# Fitting an antibody to a charged helical surface

How does a binder grip a surface where positive, negative and greasy side chains lie side by side? Burying a charge strips away its water, so the binder must offer something in return. Our target, a transcription elongation factor (TFIIS) family protein from Camelineae, poses this problem to a series of antibody Fv variants. Every structure and outcome here is computed, and none comes from an assay.

Target: MAFSDDLPPPPRVNDHVKTRRNRKRRTIKTKQLEELISTATRAAHVARDKGFYIVSPEAIQCVEILRHMRTLPLNARLITKTDGLRVLLFLSKNGNPKIRSESKAVIDHWKSILHTKVH

Starting design: VH: QVQLVQSGAEVKKPGSSVKVSCKASGGTFSGYGVHWVRQAPGQGLEWMGIIGIVDGETYYNQRFKGRVTITADESTSTAYMELSSLRSEDTAVYYCARGGDSYSGVTALAVWGQGTLVTVSS VL: DIVMTQTPLSLSVTPGQPASISCRSSQSLSLTAGYTYLHWYLQKPGQSPQLLIYEVSNRFSGVPDRFSGSGSGTDFTLKISRVEAEDVGVYYCMQSLQYPRTFGQGTKLEIK

Folding the sequences together gives this model.
Amino acid sequence: MAFSDDLPPPPRVNDHVKTRRNRKRRTIKTKQLEELISTATRAAHVARDKGFYIVSPEAIQCVEILRHMRTLPLNARLITKTDGLRVLLFLSKNGNPKIRSESKAVIDHWKSILHTKVH
Amino acid sequence: QVQLVQSGAEVKKPGSSVKVSCKASGGTFSGYGVHWVRQAPGQGLEWMGIIGIVDGETYYNQRFKGRVTITADESTSTAYMELSSLRSEDTAVYYCARGGDSYSGVTALAVWGQGTLVTVSS
Amino acid sequence: DIVMTQTPLSLSVTPGQPASISCRSSQSLSLTAGYTYLHWYLQKPGQSPQLLIYEVSNRFSGVPDRFSGSGSGTDFTLKISRVEAEDVGVYYCMQSLQYPRTFGQGTKLEIK
């Protein structure tokens, strides 16, 4: 799975005098988040029906995408616009045990983002 | 190319159990879910459950809660469905089925056994 | 459970004429854009079901191009452009979005 090139770049080892302080982090684009959600969902369905819940390439891919989604620089608008919580809720109930737990972790993180905007 | 060959027809009394086998010939169950579907005479298709051959995980239709057990023997490429506490309404043709080979067809039922008639009568 | 409803339940068609079968689901079969978990099967007289169409519109191997599928969300259609004698049987839609898998009631196709 390719990551969005809108993600903030990591600090470079060779730039000792440069810092990334004060640079606003970009949010990813709606389409890029939609593609991550769609790819994770498809991988979960395939893994479930192949009977390789934890060890299959599709199960591994799904978990990796879910973990990546917890680290994305997102805002409340992107989470709402993609309807991503509905999809993650489905996975948290219908995925294999690992996918269910990772989906719940993303849900908790995204809900925290949503509540921060309320206040 | 893969064929699913099921065990022969059975006549059972109410209260007994039946175990139907499904063997892959010219291919394998490895990497696939194996489903069981039944069809009462003159009626539609009813999904009973699935087994994942590699991890042995099963999922049963709650309609059959406690009466259906699906198992597999990977070494013989054979899946089994056992239905206990038989009733007359369990008279049906029982099919096994496997998912497709393509990424897109995996959740469909691409390969079907020939069916096994189970008749439950007093 | 997702309820699948087919119409009509019975269809009598003159050879060479088109046929159309509707399938409706009680909830969307598309969780995300690009994937819809709706499939079509044909059960010819005295035979096991056979896969015709997977994921709405993809013809399974060996299925003639006179069969086509369409639809989205909760509404799906199977079409046969020119019905042939070998198309006689019962057609079923099925959802694979979630367990349990559920089928429509079936549509019996006959030649008049």

Binder residues carry the label VH or VL, and numbering runs sequentially along each chain. Each step is compared with the baseline, the best design so far.

## 1. VL L31Q + L97D

How does this variant bind compared with the baseline?

Prediction: Far more weakly, so the baseline stays. VL L31, in CDR-L1, rests against target T41, V87 and F90, while VL L97, in CDR-L3, also meets F90. The variant has no reliable pose. Polar replacements probably suit this greasy patch poorly, though their effects cannot be separated.

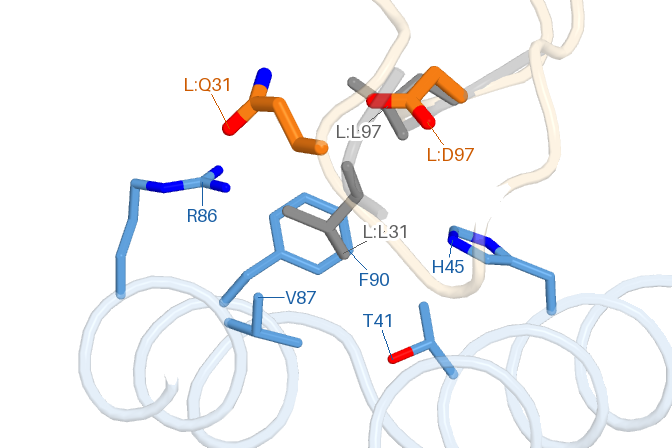
VL L31Q + L97D overlaid on the earlier pose, with old side chains gray, new ones orange, and target T41, V87 and F90 among the blue residues. The close-ups each come from a single predicted structure, whose polar contacts are dashed; a bond that most other predictions lack is treated as absent in the text.

## 2. VL A33L + Y35S

Is this CDR-L1 pair an improvement?

Prediction: No, a large setback, and it is dropped. In the baseline, the VL A33 backbone hydrogen-bonds to target S38, and VL Y35 lies against target R42. The variant cannot be placed confidently, so added bulk, the lost ring or both could be responsible.

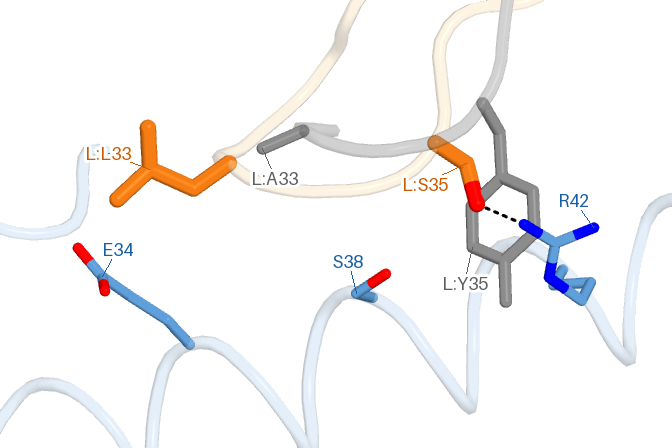
VL A33L + Y35S with target E34, S38 and R42.

## 3. VL Y37M + L97D

How would you characterise this outcome?

Prediction: Greatly impaired binding, and neither substitution is kept. The pair removes the CDR-L1 ring that meets target H45 and again puts an acid where leucine meets target F90. Either could hurt, and no dependable pose distinguishes them.

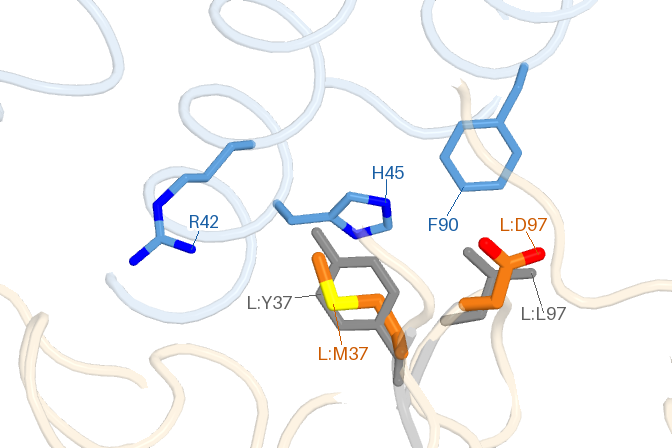
VL Y37M + L97D with target R42, H45 and F90.

## 4. VL Y35H + Y37R

Is binding gained or reduced?

Prediction: Sharply reduced, so both tyrosines stay. They sit against target R42 and H45, whereas their replacements' positions are uncertain. An arginine near target R42 may be repelled, but this pair cannot establish that.

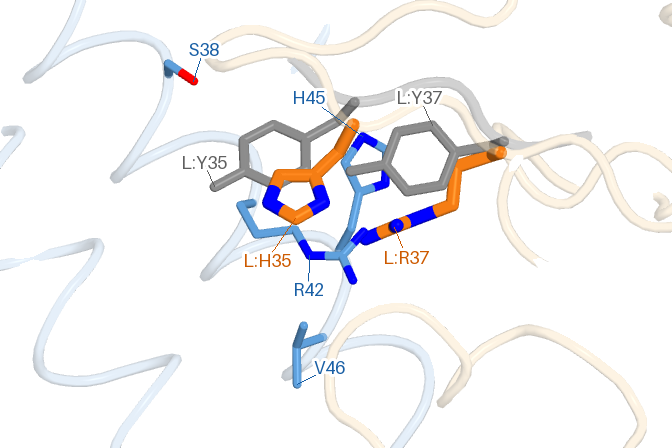
VL Y35H + Y37R overlaid on the earlier pose, with target S38, R42, H45 and V46.

## 5. VL A33K

What does this lysine do to binding?

Prediction: It enhances binding and joins the baseline. The backbone hydrogen bond from VL A33 to target S38 gives way to a glancing contact. The contacts do not explain the gain.

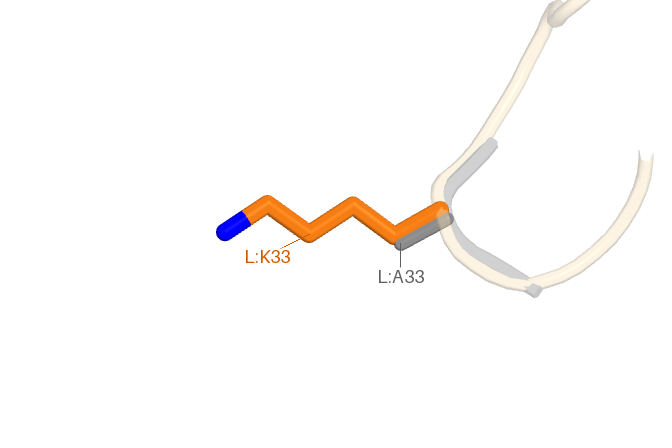
VL A33K, with no target residue near enough to draw.

## 6. VH Y103W

With a larger ring in CDR-H3, how does binding compare?

Prediction: It is far weaker, and tyrosine stays. VH Y103 nestles against target R42 and V46 and makes a backbone hydrogen bond to R42. Tryptophan may be too bulky, although no trustworthy pose is available to show a clash.

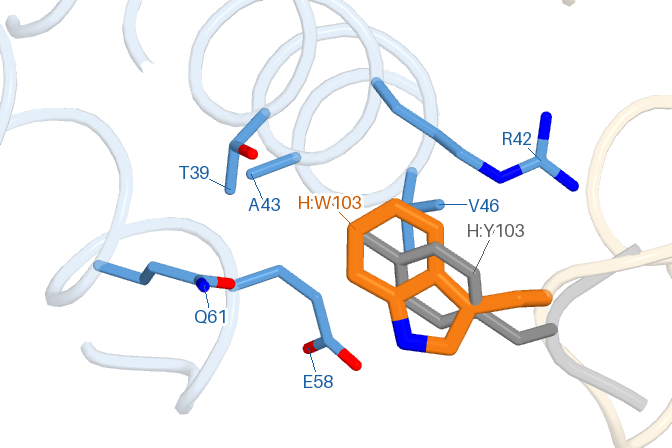
VH Y103W with target R42, V46, E58 and their neighbours.

## 7. VL Y35Q

Does glutamine improve on the baseline?

Prediction: No, it is roughly equal and is not adopted. VL Q35 still leans on target R42 and adds hydrogen bonds to target S38 and T41. Other bonds form elsewhere, but VH Y103 and S104 lose their backbone bonds to target R42. Gains and losses seem to cancel.

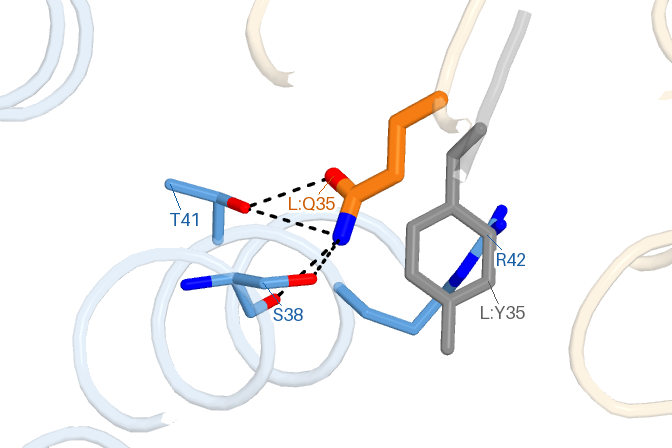
VL Y35Q with target S38, T41 and R42.

## 8. VL R101Y

What outcome follows this CDR-L3 substitution?

Prediction: Improved binding, giving a new baseline. VL R101 forms a salt bridge with target D49 but, in the starting model, lies near the like charge of target R48. Tyrosine hydrogen-bonds to both and rests against R48. A neutral polar ring plausibly serves this mixed pair without repulsion.

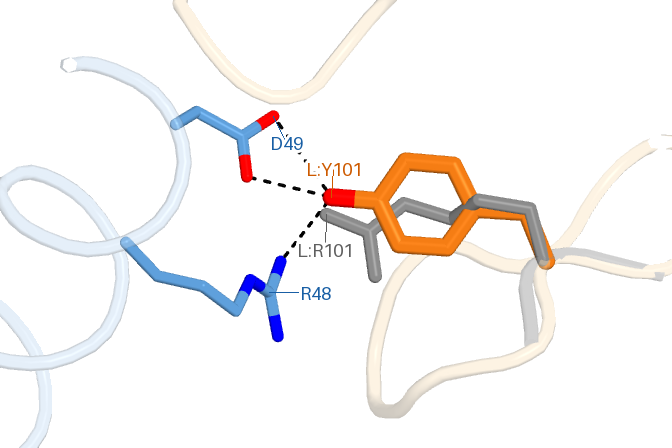
VL R101Y with target R48 and D49.

## 9. VL Y37D

Do we gain or lose binding with an acid here?

Prediction: We lose a great deal, so tyrosine remains. VL Y37 hydrogen-bonds to target R42 and H45 and presses against H45. Aspartate keeps only the bond to H45. Reach and ring surface apparently matter more here than a negative charge.

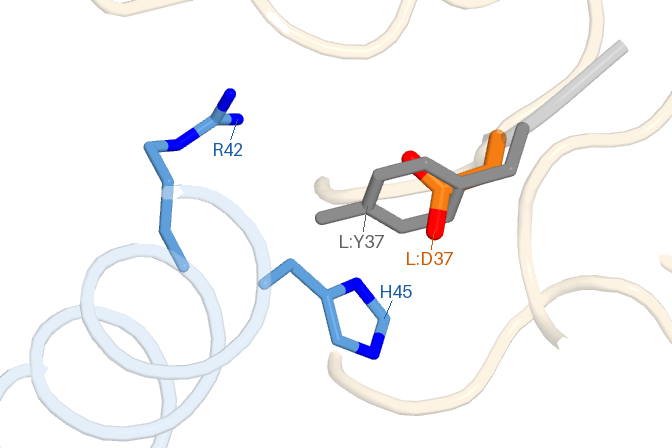
VL Y37D with target R42 and H45.

## 10. VH G31N + VL G34K

What does replacing these glycines do?

Prediction: It strengthens binding, and both substitutions carry forward. VH position 31, in CDR-H1, only grazes target K50 before and after. VL G34, in CDR-L1, has no lasting target contact, whereas lysine forms a salt bridge with target E35. That bridge is a plausible contributor, but neither substitution is tested alone.

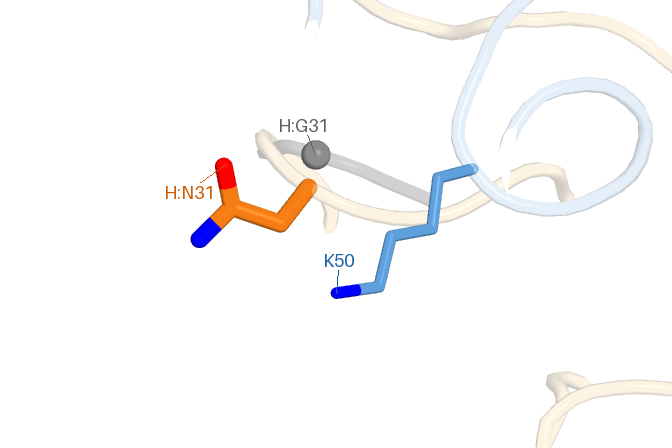
VH G31N with target K50.

## 11. VL L31T

How does the threonine variant compare?

Prediction: It binds more weakly and is set aside. Threonine preserves leucine's contacts with target T41 and F90 and its backbone bond to target R86, but no longer reaches target V87. Elsewhere, VL Y101 loses its bond to target R48. Together with step 1, this suggests the patch prefers a larger nonpolar side chain.

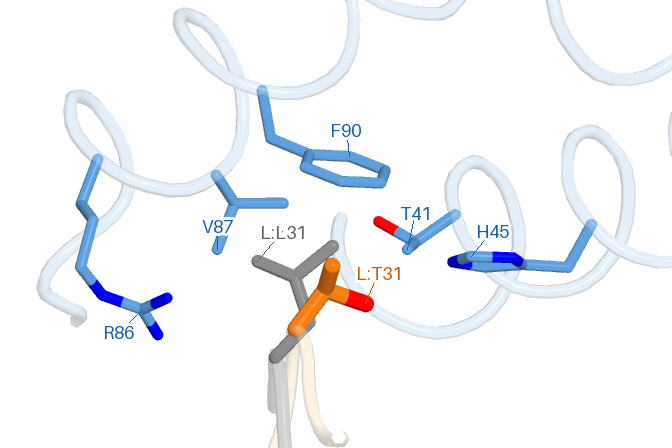
VL L31T with target T41, R86, V87 and F90.

## 12. VH Y103M + VL Y101R

Is this combination an improvement?

Prediction: No, a step backward, and the baseline holds. VH M103 gives up tyrosine's hold on target R42 and V46. VL R101 regains the salt bridge to target D49 but loses the packing and bond with target R48. Both may cost something, and the latter reverses step 8.

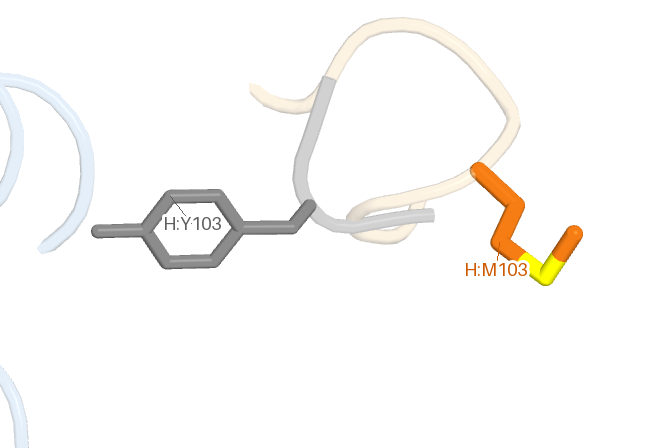
VH Y103M, with the old binder overlaid on the new pose and no target residue near enough to draw.

## 13. VH Y103I + VL Y35R

How would you describe binding after these substitutions?

Prediction: Severely impaired, so neither is retained. Both tyrosines lie against target R42, and the variant finds no convincing pose. Isoleucine's shorter reach and repulsion between arginines are possible causes that we cannot separate.

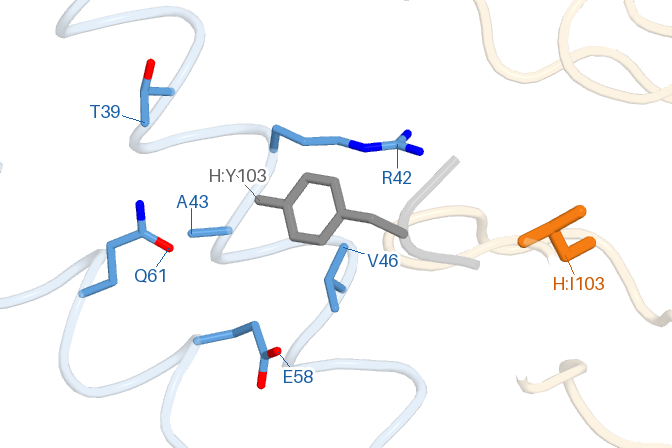
VH Y103I overlaid on the earlier pose, with target R42, V46, E58 and their neighbours.

## 14. VH I50D + VL L97F

Does binding rise or fall?

Prediction: It falls steeply, and the pair is dropped. VL F97 keeps leucine's contact with target F90 and its backbone bonds to target H45 and R48. In CDR-H2, VH I50 rests on target D49, but aspartate makes no stable contact. Repulsion between acids is plausible, though phenylalanine may share the blame.

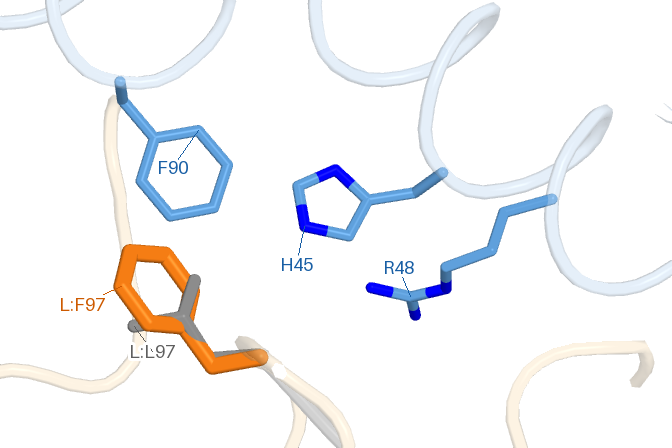
VL L97F with target H45, R48 and F90.

## 15. VH N31S

What does serine do here?

Prediction: It leaves binding about unchanged, and asparagine stays. Both only brush target K50, with serine also skimming target F52. This peripheral position seems indifferent between them.

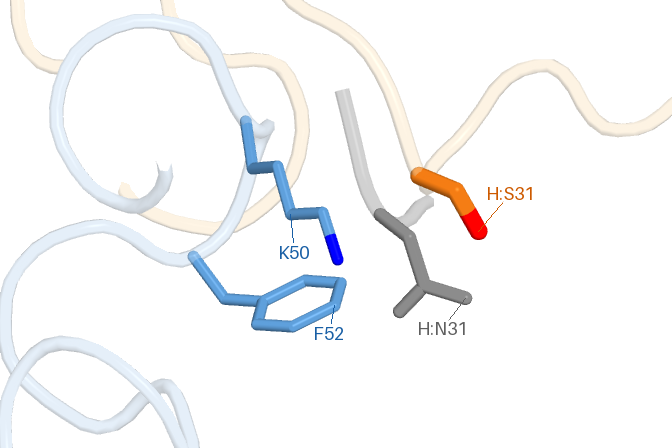
VH N31S with target K50 and F52.

## What does this target want?

The best design combines VL A33K + G34K + R101Y with VH G31N. It is predicted to bind far better than the start, with moderate confidence in the modelled interface.

Final design: VH: QVQLVQSGAEVKKPGSSVKVSCKASGGTFSNYGVHWVRQAPGQGLEWMGIIGIVDGETYYNQRFKGRVTITADESTSTAYMELSSLRSEDTAVYYCARGGDSYSGVTALAVWGQGTLVTVSS VL: DIVMTQTPLSLSVTPGQPASISCRSSQSLSLTKKYTYLHWYLQKPGQSPQLLIYEVSNRFSGVPDRFSGSGSGTDFTLKISRVEAEDVGVYYCMQSLQYPYTFGQGTKLEIK

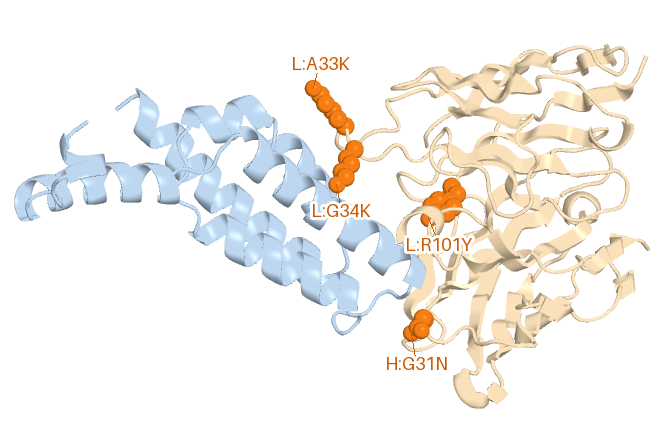
The final complex, with the target pale blue, the binder pale orange and side chains differing from the start as orange spheres.

At the charged centre, the predictions favor tyrosines, which combine packing with hydrogen bonding: VH Y103 against target R42 and V46, VL Y37 against target H45, and VL Y99 and Y101 beside target R48 and D49. VL position 35 accepts tyrosine or glutamine. Around target V87 and F90, they favor keeping the leucines at VL 31 and 97, although the latter is never varied alone.

Charge appears best placed where it has a clear partner, as VL K34 has in target E35 and VL E55 in target R42. The predictions argue against shortening VL L31 to threonine, enlarging VH Y103 to tryptophan, or trading the rings at VL 37 and 101 for charges, even with an opposite charge nearby.